User: The target is a family 2 glycosyltransferase from Bacillota, and the binder is a nanobody.

Target sequence: MITSIVVLTYNELDKTKQCIDSLYKHTKRDDYELIIVDNGSSDGTKAYIQSLSDVIFIDNEKNQGFAKGCNQGLNVATGADVLFLNNDTVLTPNWLEPLRKALHETDQVAW

Starting nanobody: QVQLQESGGGLVQAGGSLRLSCAASGNISRFIIMGWYRQAPGKERELVASIFGRSDTNYADSVKGRFTISRDNAKNTVYLQMNSLKPEDTAVYYCAASNSPRQYGVTLPESRVSYWGQGTQVTVSS

Backbone model:
Amino acid sequence: MITSIVVLTYNELDKTKQCIDSLYKHTKRDDYELIIVDNGSSDGTKAYIQSLSDVIFIDNEKNQGFAKGCNQGLNVATGADVLFLNNDTVLTPNWLEPLRKALHETDQVAW
Amino acid sequence: QVQLQESGGGLVQAGGSLRLSCAASGNISRFIIMGWYRQAPGKERELVASIFGRSDTNYADSVKGRFTISRDNAKNTVYLQMNSLKPEDTAVYYCAASNSPRQYGVTLPESRVSYWGQGTQVTVSS
């Protein structure tokens, strides 16, 4: 079972780096696909995202708004569950497993 | 290994309709974006329509309102419904797909196409 993790970015490169580093550190790579929707960053965020391996990078030229960016990520997601992750989140060990257990009974999108 | 196969081309009168299909085969899980290009004799190949993810579509201005792109993600199949056909729609139509990890918005520029079909001729007579 794979969870689709969608991260929407718009500038704030340092926060995004912290978030992604914590994701890689605390989540088994085989448990998820990572989708990053960049909404027109100008601060080096696009170059950072492009440097990442095994990431689906949706590269918007302009800020298209939160809702459209989230829908772009959802529209390409292939996981059994979809989780929207804020770029300012610092994840902790074993964060994903409880959320996946909660979702199995409802088959719904998680935050 | 990955192959795209078009079908549905042919000769049709102006005002008529055709439906093109393109099926992908080979060992590939899913294309993020698929689309249709066309090339008329003596012209450059141009993007006609693309579909990003499950349902996000983009069309050339010359075909908006007349053509509809759709896909079956379970089969890696894309369709182009062409209505109200005009003689200027005469061209070889090519299926195109990308498996690139970086997607530039919701369109499929030619430089980002990973796989091309062989092409199917559409001829619209006046």

Expert: All structures and binding effects here are computed estimates that experiments would have to confirm.

User: Numbering each chain sequentially, what happens on changing the binder's arginine 54 to glycine?

Expert: Arg54, in CDR2, hydrogen-bonds to the backbone of target Leu74 and Ala77, lies against Asn75, and bonds to Asn75 through its own backbone. The change is predicted to impair binding. No reliable pose emerges, perhaps because glycine gives up the side-chain bonds and loosens the loop.

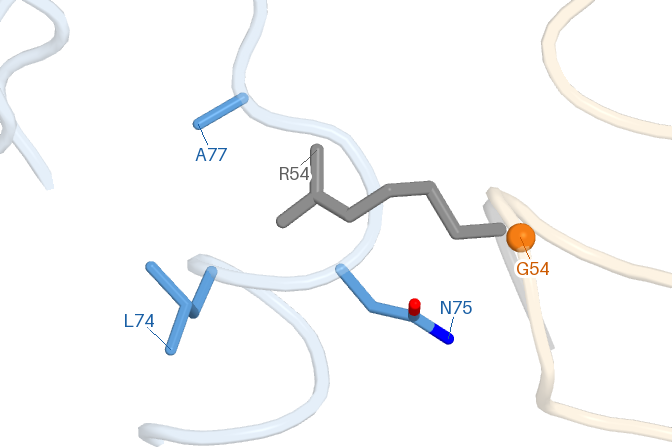
Arginine 54 to glycine, overlaid on the earlier pose near target Leu74, Asn75 and Ala77, with old side chains gray, new ones orange and target residues blue. These views use one predicted model apiece and draw its polar contacts as dashes; the text goes by what most predictions agree on, which may be fewer bonds.

User: What about serine 55 to glutamate with tyrosine 104 to phenylalanine?

Expert: The backbone of Ser55, in CDR2, bonds to target Asn75, while Tyr104, in CDR3, rests on target Asp59. Predicted affinity falls. The variant's placement is uncertain, so contacts cannot show which change is responsible.

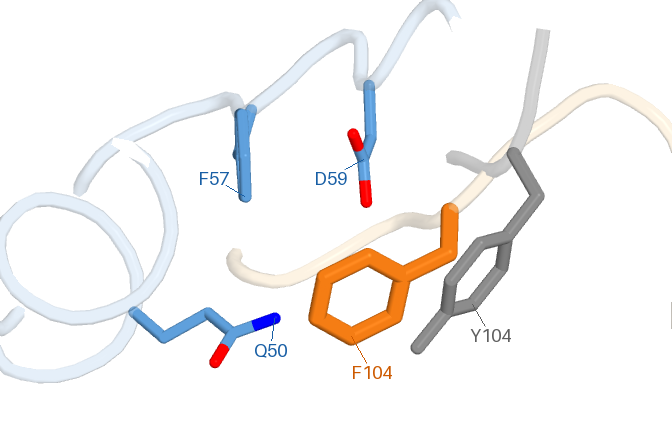
Tyrosine 104 to phenylalanine, with target Gln50, Phe57 and Asp59.

User: Suppose tyrosine 104 to phenylalanine comes with valine 106 to proline instead?

Expert: Tyr104 rests on target Asp59, and Val106, also in CDR3, only grazes target Gln72. This pair is predicted to improve binding and becomes the incumbent. Phe104 still lies against Asp59, so the hydroxyl seems dispensable, while Pro106 makes no lasting contact. Proline may stiffen the loop, but neither change can be credited alone.

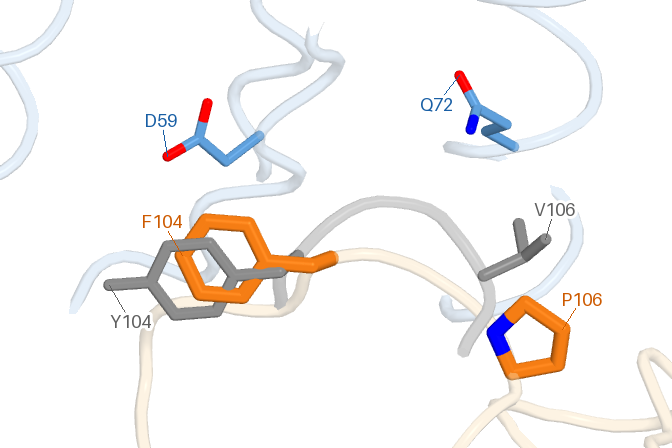
Tyrosine 104 to phenylalanine and valine 106 to proline, with target Asp59 and Gln72.

User: How does glycine 53 to lysine fare with phenylalanine 104 to tyrosine?

Expert: Gly53, in CDR2, brushes target Asn75 and Val76, and Phe104 lies against Asp59. This is expected to be a much weaker binder, and it has no dependable pose. Tyrosine was compatible with the starting pose, so crowding by Lys53 is the likelier cause, though that is not isolated.

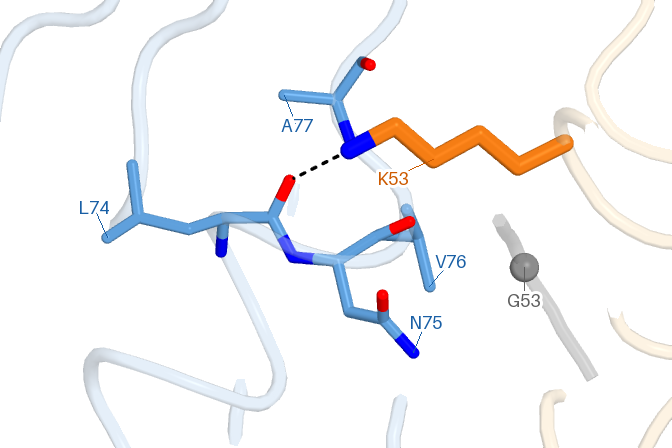
Glycine 53 to lysine, with target Leu74, Asn75, Val76 and Ala77.

User: And phenylalanine 52 to leucine plus serine 55 to valine?

Expert: Phe52, in CDR2, presses on target Ile58 and Val76, and its backbone bonds to Asn75. Ser55 bonds to Asn75 through both backbone and side chain. Predicted affinity rises sharply, making this the incumbent. Both backbone bonds survive and Leu52 still meets Val76, but the Ile58 contact and the serine's side-chain bond go. Those losses don't explain the gain; possibly the smaller leucine lets CDR2 sit better against the target's helix.

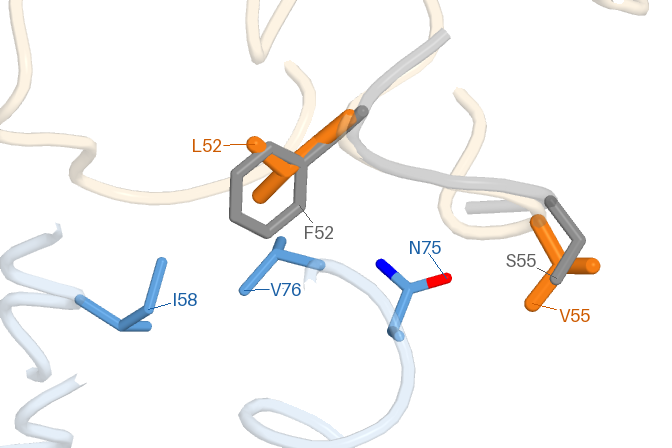
Phenylalanine 52 to leucine and serine 55 to valine, with target Ile58, Asn75 and Val76.

User: What do arginine 102 to lysine and glutamine 103 to asparagine do?

Expert: In CDR3, Arg102 forms a salt bridge with target Asp59, hydrogen-bonds to Gln50 and lies against Phe57 and Asp59. The backbone of Gln103 pairs with those of Phe57 and Asp59. These changes are expected to hurt badly. No trustworthy pose results, so although both are chemically conservative, they may disturb the loop's fit along the target's strand.

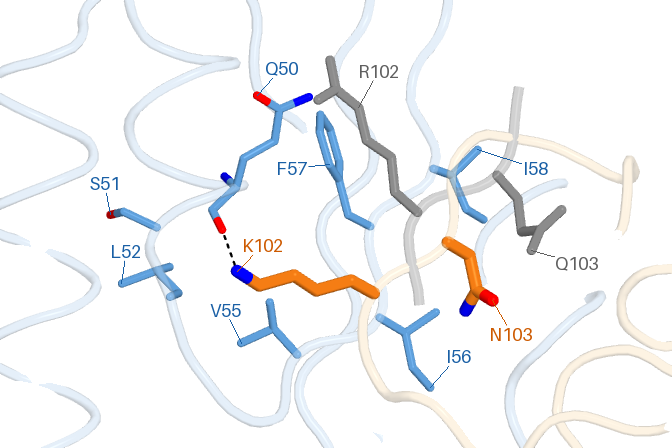
Arginine 102 to lysine and glutamine 103 to asparagine, with target residues including Gln50, Ile56, Phe57 and Ile58.

User: What if the binder's valine 55 goes to serine, and serine 100 to asparagine?

Expert: Binder Val55 holds target Asn75 through its backbone, and Ser100, in CDR3, has no stable contact. Predicted affinity is about the same, so the incumbent stays. Ser55 regains its side-chain bond and Arg54 settles against Asn75, while Asn100 stays unengaged. This suggests that Leu52 supplied most of the earlier gain, unless Asn100 masks a loss.

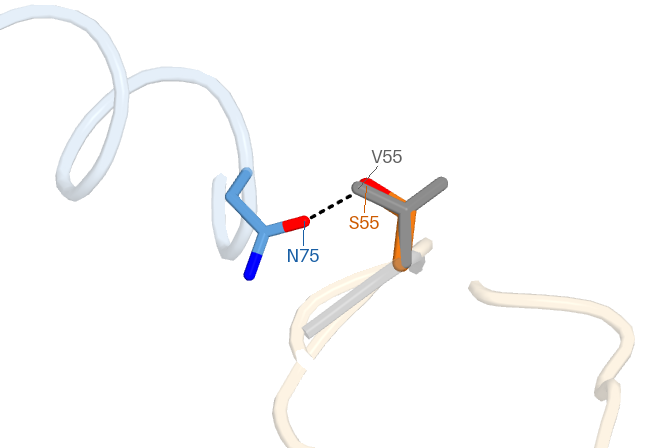
Binder valine 55 to serine, with target Asn75.

User: How about arginine 54 to tyrosine with phenylalanine 104 to valine?

Expert: Arg54 bonds to the backbone of target Leu74 and Ala77 and, through its own backbone, to Asn75. Phe104 rests on Asp59. The pair is predicted to impair binding severely. Tyr54 keeps the Asn75 bonds and lies against that residue, Val104 still meets Asp59, and binder Gln103 picks up target Ile58. The bonds to Leu74 and Ala77 vanish, however. Arginine suits the exposed carbonyls at a helix end, which would fit the glycine result too, though Val104 may share the blame.

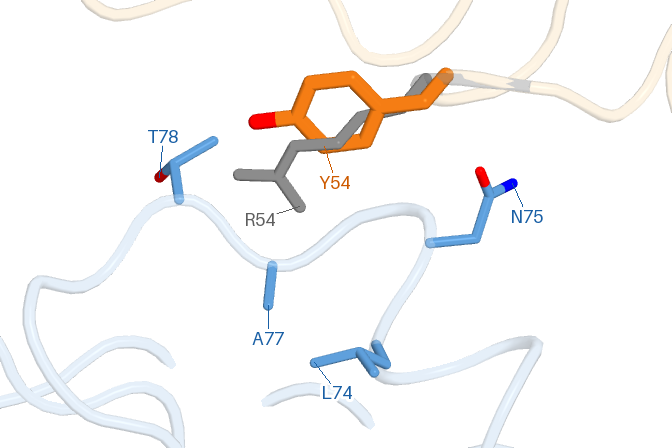
Arginine 54 to tyrosine, with target Leu74, Asn75, Ala77 and Thr78.

User: What follows from proline 101 to arginine and arginine 102 to lysine?

Expert: Pro101, in CDR3, makes a backbone bond with target Phe57, and Arg102 engages Gln50, Phe57 and Asp59. Predicted affinity drops steeply. Arg101 keeps the backbone bond, meets target Ile56 and adds a salt bridge to Asp54. Lys102 retains the Asp59 salt bridge but touches Gln50 without bonding to it. Lysine may be unable to span both partners as arginine's broad guanidinium group does, though Arg101 could also contribute.

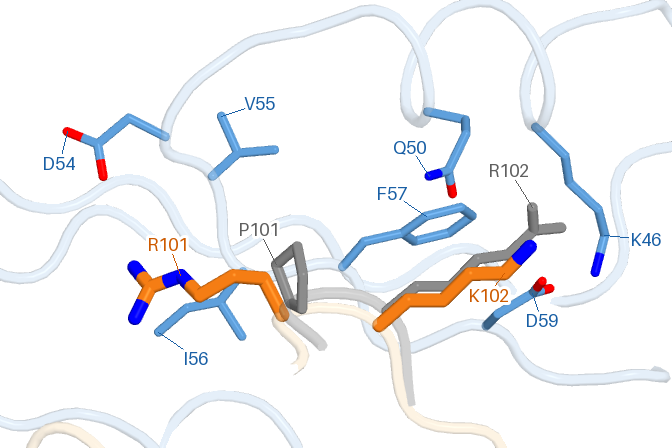
Proline 101 to arginine and arginine 102 to lysine, with target residues including Gln50, Asp54, Ile56, Phe57 and Asp59.

User: And proline 101 to leucine by itself?

Expert: Pro101 offers just its backbone bond to target Phe57. The change is expected to help, and the variant takes over as incumbent. Leu101 preserves that bond and nestles against target Asp54, Val55 and Ile56. It probably buries nonpolar surface that proline could not reach.

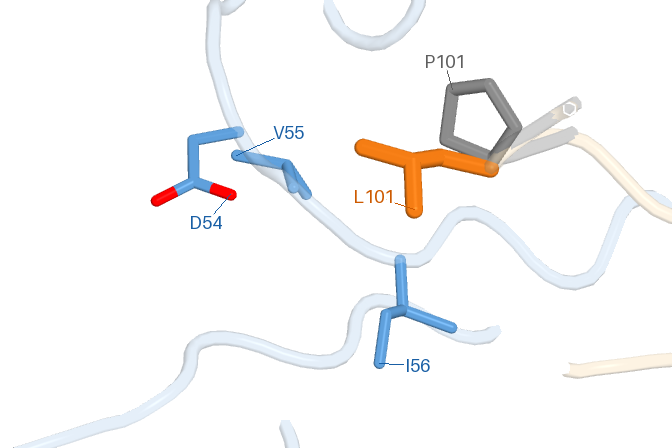
Proline 101 to leucine, with target Asp54, Val55 and Ile56.

User: What about isoleucine 32 to lysine with the binder's valine 55 to lysine?

Expert: Ile32, in CDR1, sits against target Ile56 and Val76, and binder Val55 has its backbone bond to Asn75. A far weaker binder is expected. Lys32 still touches Ile56, forms a salt bridge with target Glu33 and bonds to the Val76 backbone, which binder Arg30 releases. Lys55 keeps the Asn75 bond, and Gln103 touches target Ile58. Placing a charge on a nonpolar patch may cost more than the new bonds return, but Lys55 could matter too.

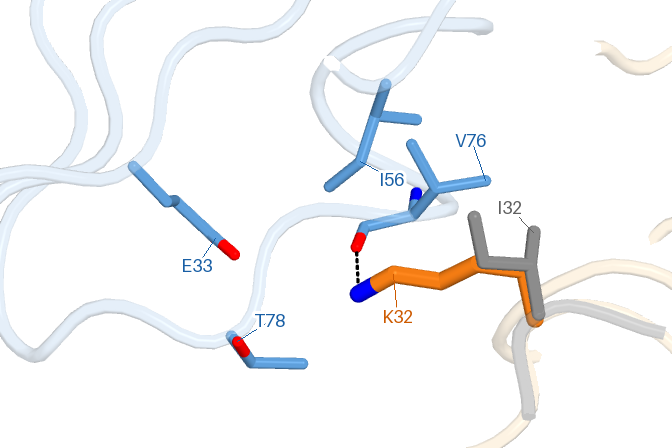
Isoleucine 32 to lysine, with target Glu33, Ile56, Val76 and Thr78.

User: How do isoleucine 32 to valine and leucine 52 to valine compare?

Expert: Ile32 meets target Ile56 and Val76, while Leu52 meets Val76 and bonds to Asn75 through its backbone. Together the changes are predicted to impair binding greatly. The Ile56 contact and Asn75 bond remain, and binder Arg30 gains a salt bridge to target Glu33, but neither valine reaches Val76. Shortening both side chains probably leaves it poorly covered.

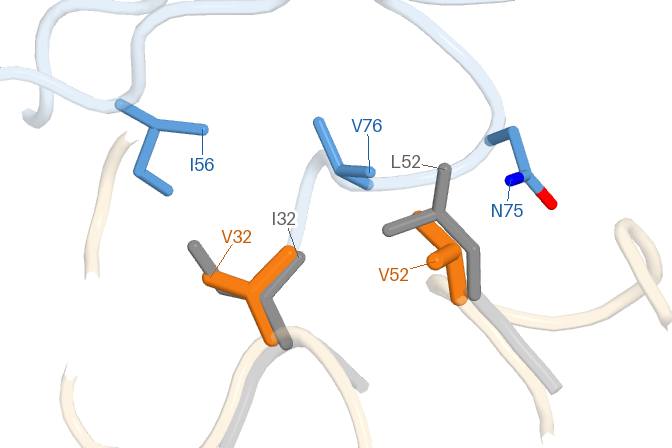
Isoleucine 32 to valine and leucine 52 to valine, with target Ile56, Asn75 and Val76.

User: Suppose we take leucine 101 to lysine and arginine 102 to lysine?

Expert: Leu101 covers target Asp54, Val55 and Ile56 and bonds to the Phe57 backbone, while Arg102 links Gln50 and Asp59 beside Phe57. Predicted affinity falls a long way. Lys101 keeps only Ile56 and the backbone bond. Lys102 again holds the salt bridge and loses the Gln50 bond, and Gln103 gains target Ile58. Either loss could matter, but positive charge alone seems insufficient here.

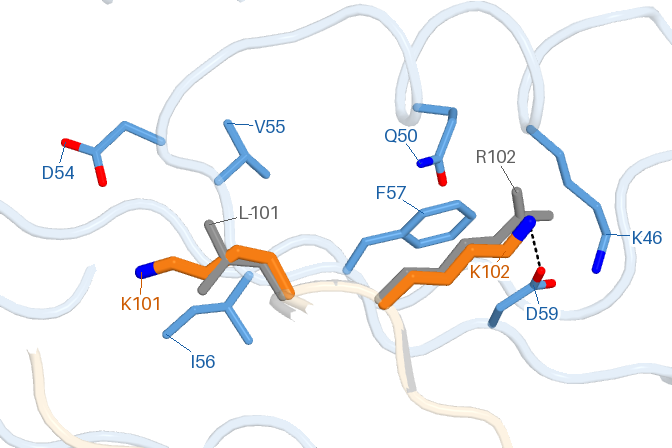
Leucine 101 to lysine and arginine 102 to lysine, with target residues including Gln50, Asp54, Val55, Ile56 and Asp59.

User: What happens with isoleucine 32 to valine and arginine 102 to isoleucine?

Expert: Ile32 lies on target Ile56 and Val76, and Arg102 engages Gln50, Phe57 and Asp59. The combination is expected to hurt greatly. Val32 keeps both contacts this time and Gln103 adds target Ile58, but Ile102 touches only Phe57. Losing the salt bridge and hydrogen bond is the likeliest cause, although Val32 is not cleared.

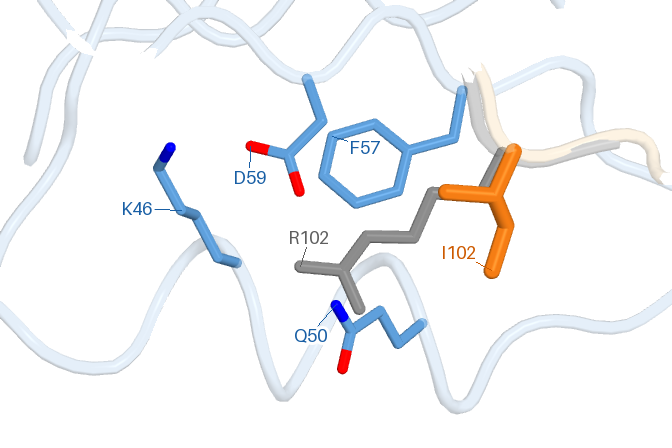
Arginine 102 to isoleucine, with target Lys46, Gln50, Phe57 and Asp59.

User: And arginine 30 to leucine with leucine 52 to histidine?

Expert: Arg30, in CDR1, bonds to the target's Val76 backbone and leans on Thr78. Leu52 meets Val76 and has a backbone bond to Asn75. This variant is expected to be a much weaker binder. Its pose is unresolved, so the cause is uncertain: leucine cannot make the arginine's bond, and polar histidine may suit Val76 poorly.

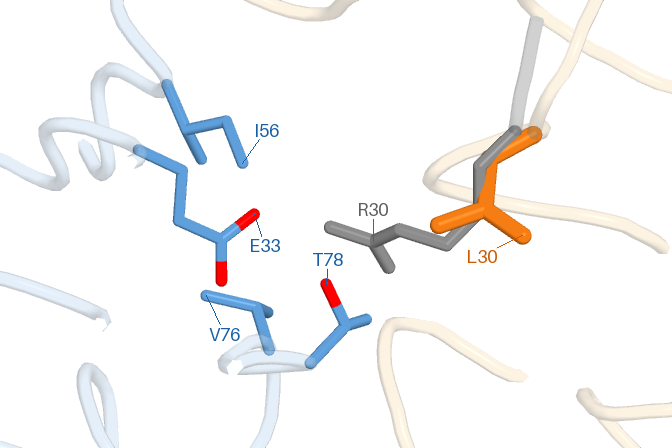
Arginine 30 to leucine, overlaid on the earlier pose, with target Glu33, Ile56, Val76 and Thr78.

User: What about arginine 30 to glutamine with isoleucine 32 to leucine?

Expert: Arg30 contacts the target's Val76 backbone and Thr78, and Ile32 contacts Ile56 and Val76. Predicted affinity is essentially unchanged, and the incumbent remains. Gln30 only skims Thr78, and Leu32 keeps Ile56 alone. The Arg30 bond thus looks dispensable, hinting that His52 was the greater problem in the previous trial.

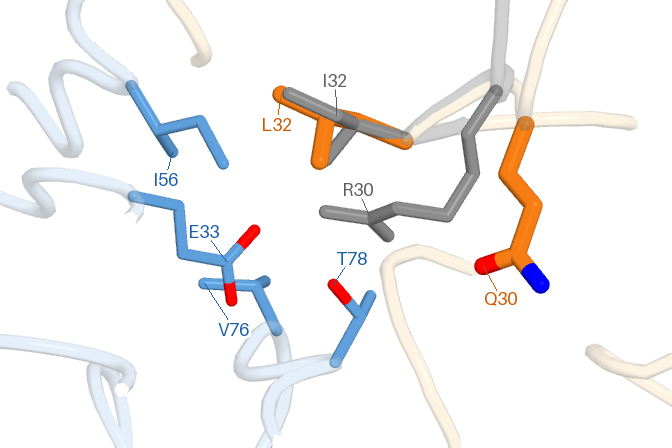
Arginine 30 to glutamine and isoleucine 32 to leucine, with target Glu33, Ile56, Val76 and Thr78.

User: How does glycine 53 to histidine fare alone?

Expert: Gly53 lightly touches target Asn75 and Val76. The change is predicted to impair binding heavily, leaving no credible pose. As with lysine, there may be no room for a large side chain, or the loop may need a backbone shape that favors glycine.

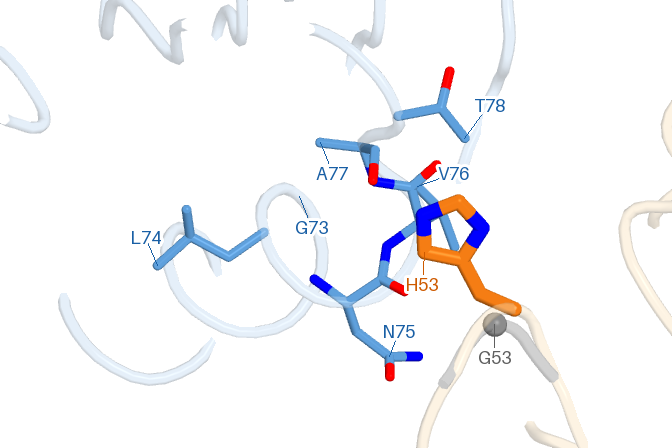
Glycine 53 to histidine, overlaid on the earlier pose, with target Gly73 through Thr78.

User: Which design is best overall?

Expert: The incumbent carrying Leu52, Val55, Leu101, Phe104 and Pro106 is expected to be a far stronger binder than the start, and its interface is modelled with confidence.

Final sequence: QVQLQESGGGLVQAGGSLRLSCAASGNISRFIIMGWYRQAPGKERELVASILGRVDTNYADSVKGRFTISRDNAKNTVYLQMNSLKPEDTAVYYCAASNSLRQFGPTLPESRVSYWGQGTQVTVSS

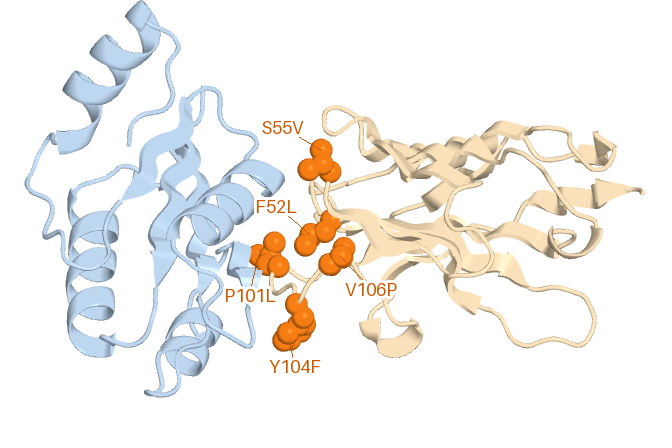
The final complex, with the target pale blue, the binder pale orange and side chains that differ from the start as orange spheres.

User: What does this target want from a binder?

Expert: The predictions favor a grip on two neighboring features. Along the target's strand, binder residues 101 and 103 pair with the backbone at Phe57 and Asp59. Leucine at 101 covers target Asp54 through Ile56, and arginine at 102 links Gln50 and Asp59. An aromatic residue at 104 rests on Asp59, with phenylalanine favored in company with Pro106.

At the target's helix end, they favor binder backbone bonds to Asn75, leucine at 52 against Val76, glycine at 53, and arginine at 54 reaching Leu74 and Ala77. Position 32 appears to want isoleucine or leucine against target Ile56. There is more latitude elsewhere in the binder: serine or valine at 55, and arginine or glutamine at 30.

The predictions argue against bulk at 53, replacing Arg54 or Arg102, shrinking 32 and 52 together, and adding charge at 32, 55 or 101, even where a new salt bridge forms. Most of those warnings come from paired changes, so blame for any single residue remains tentative.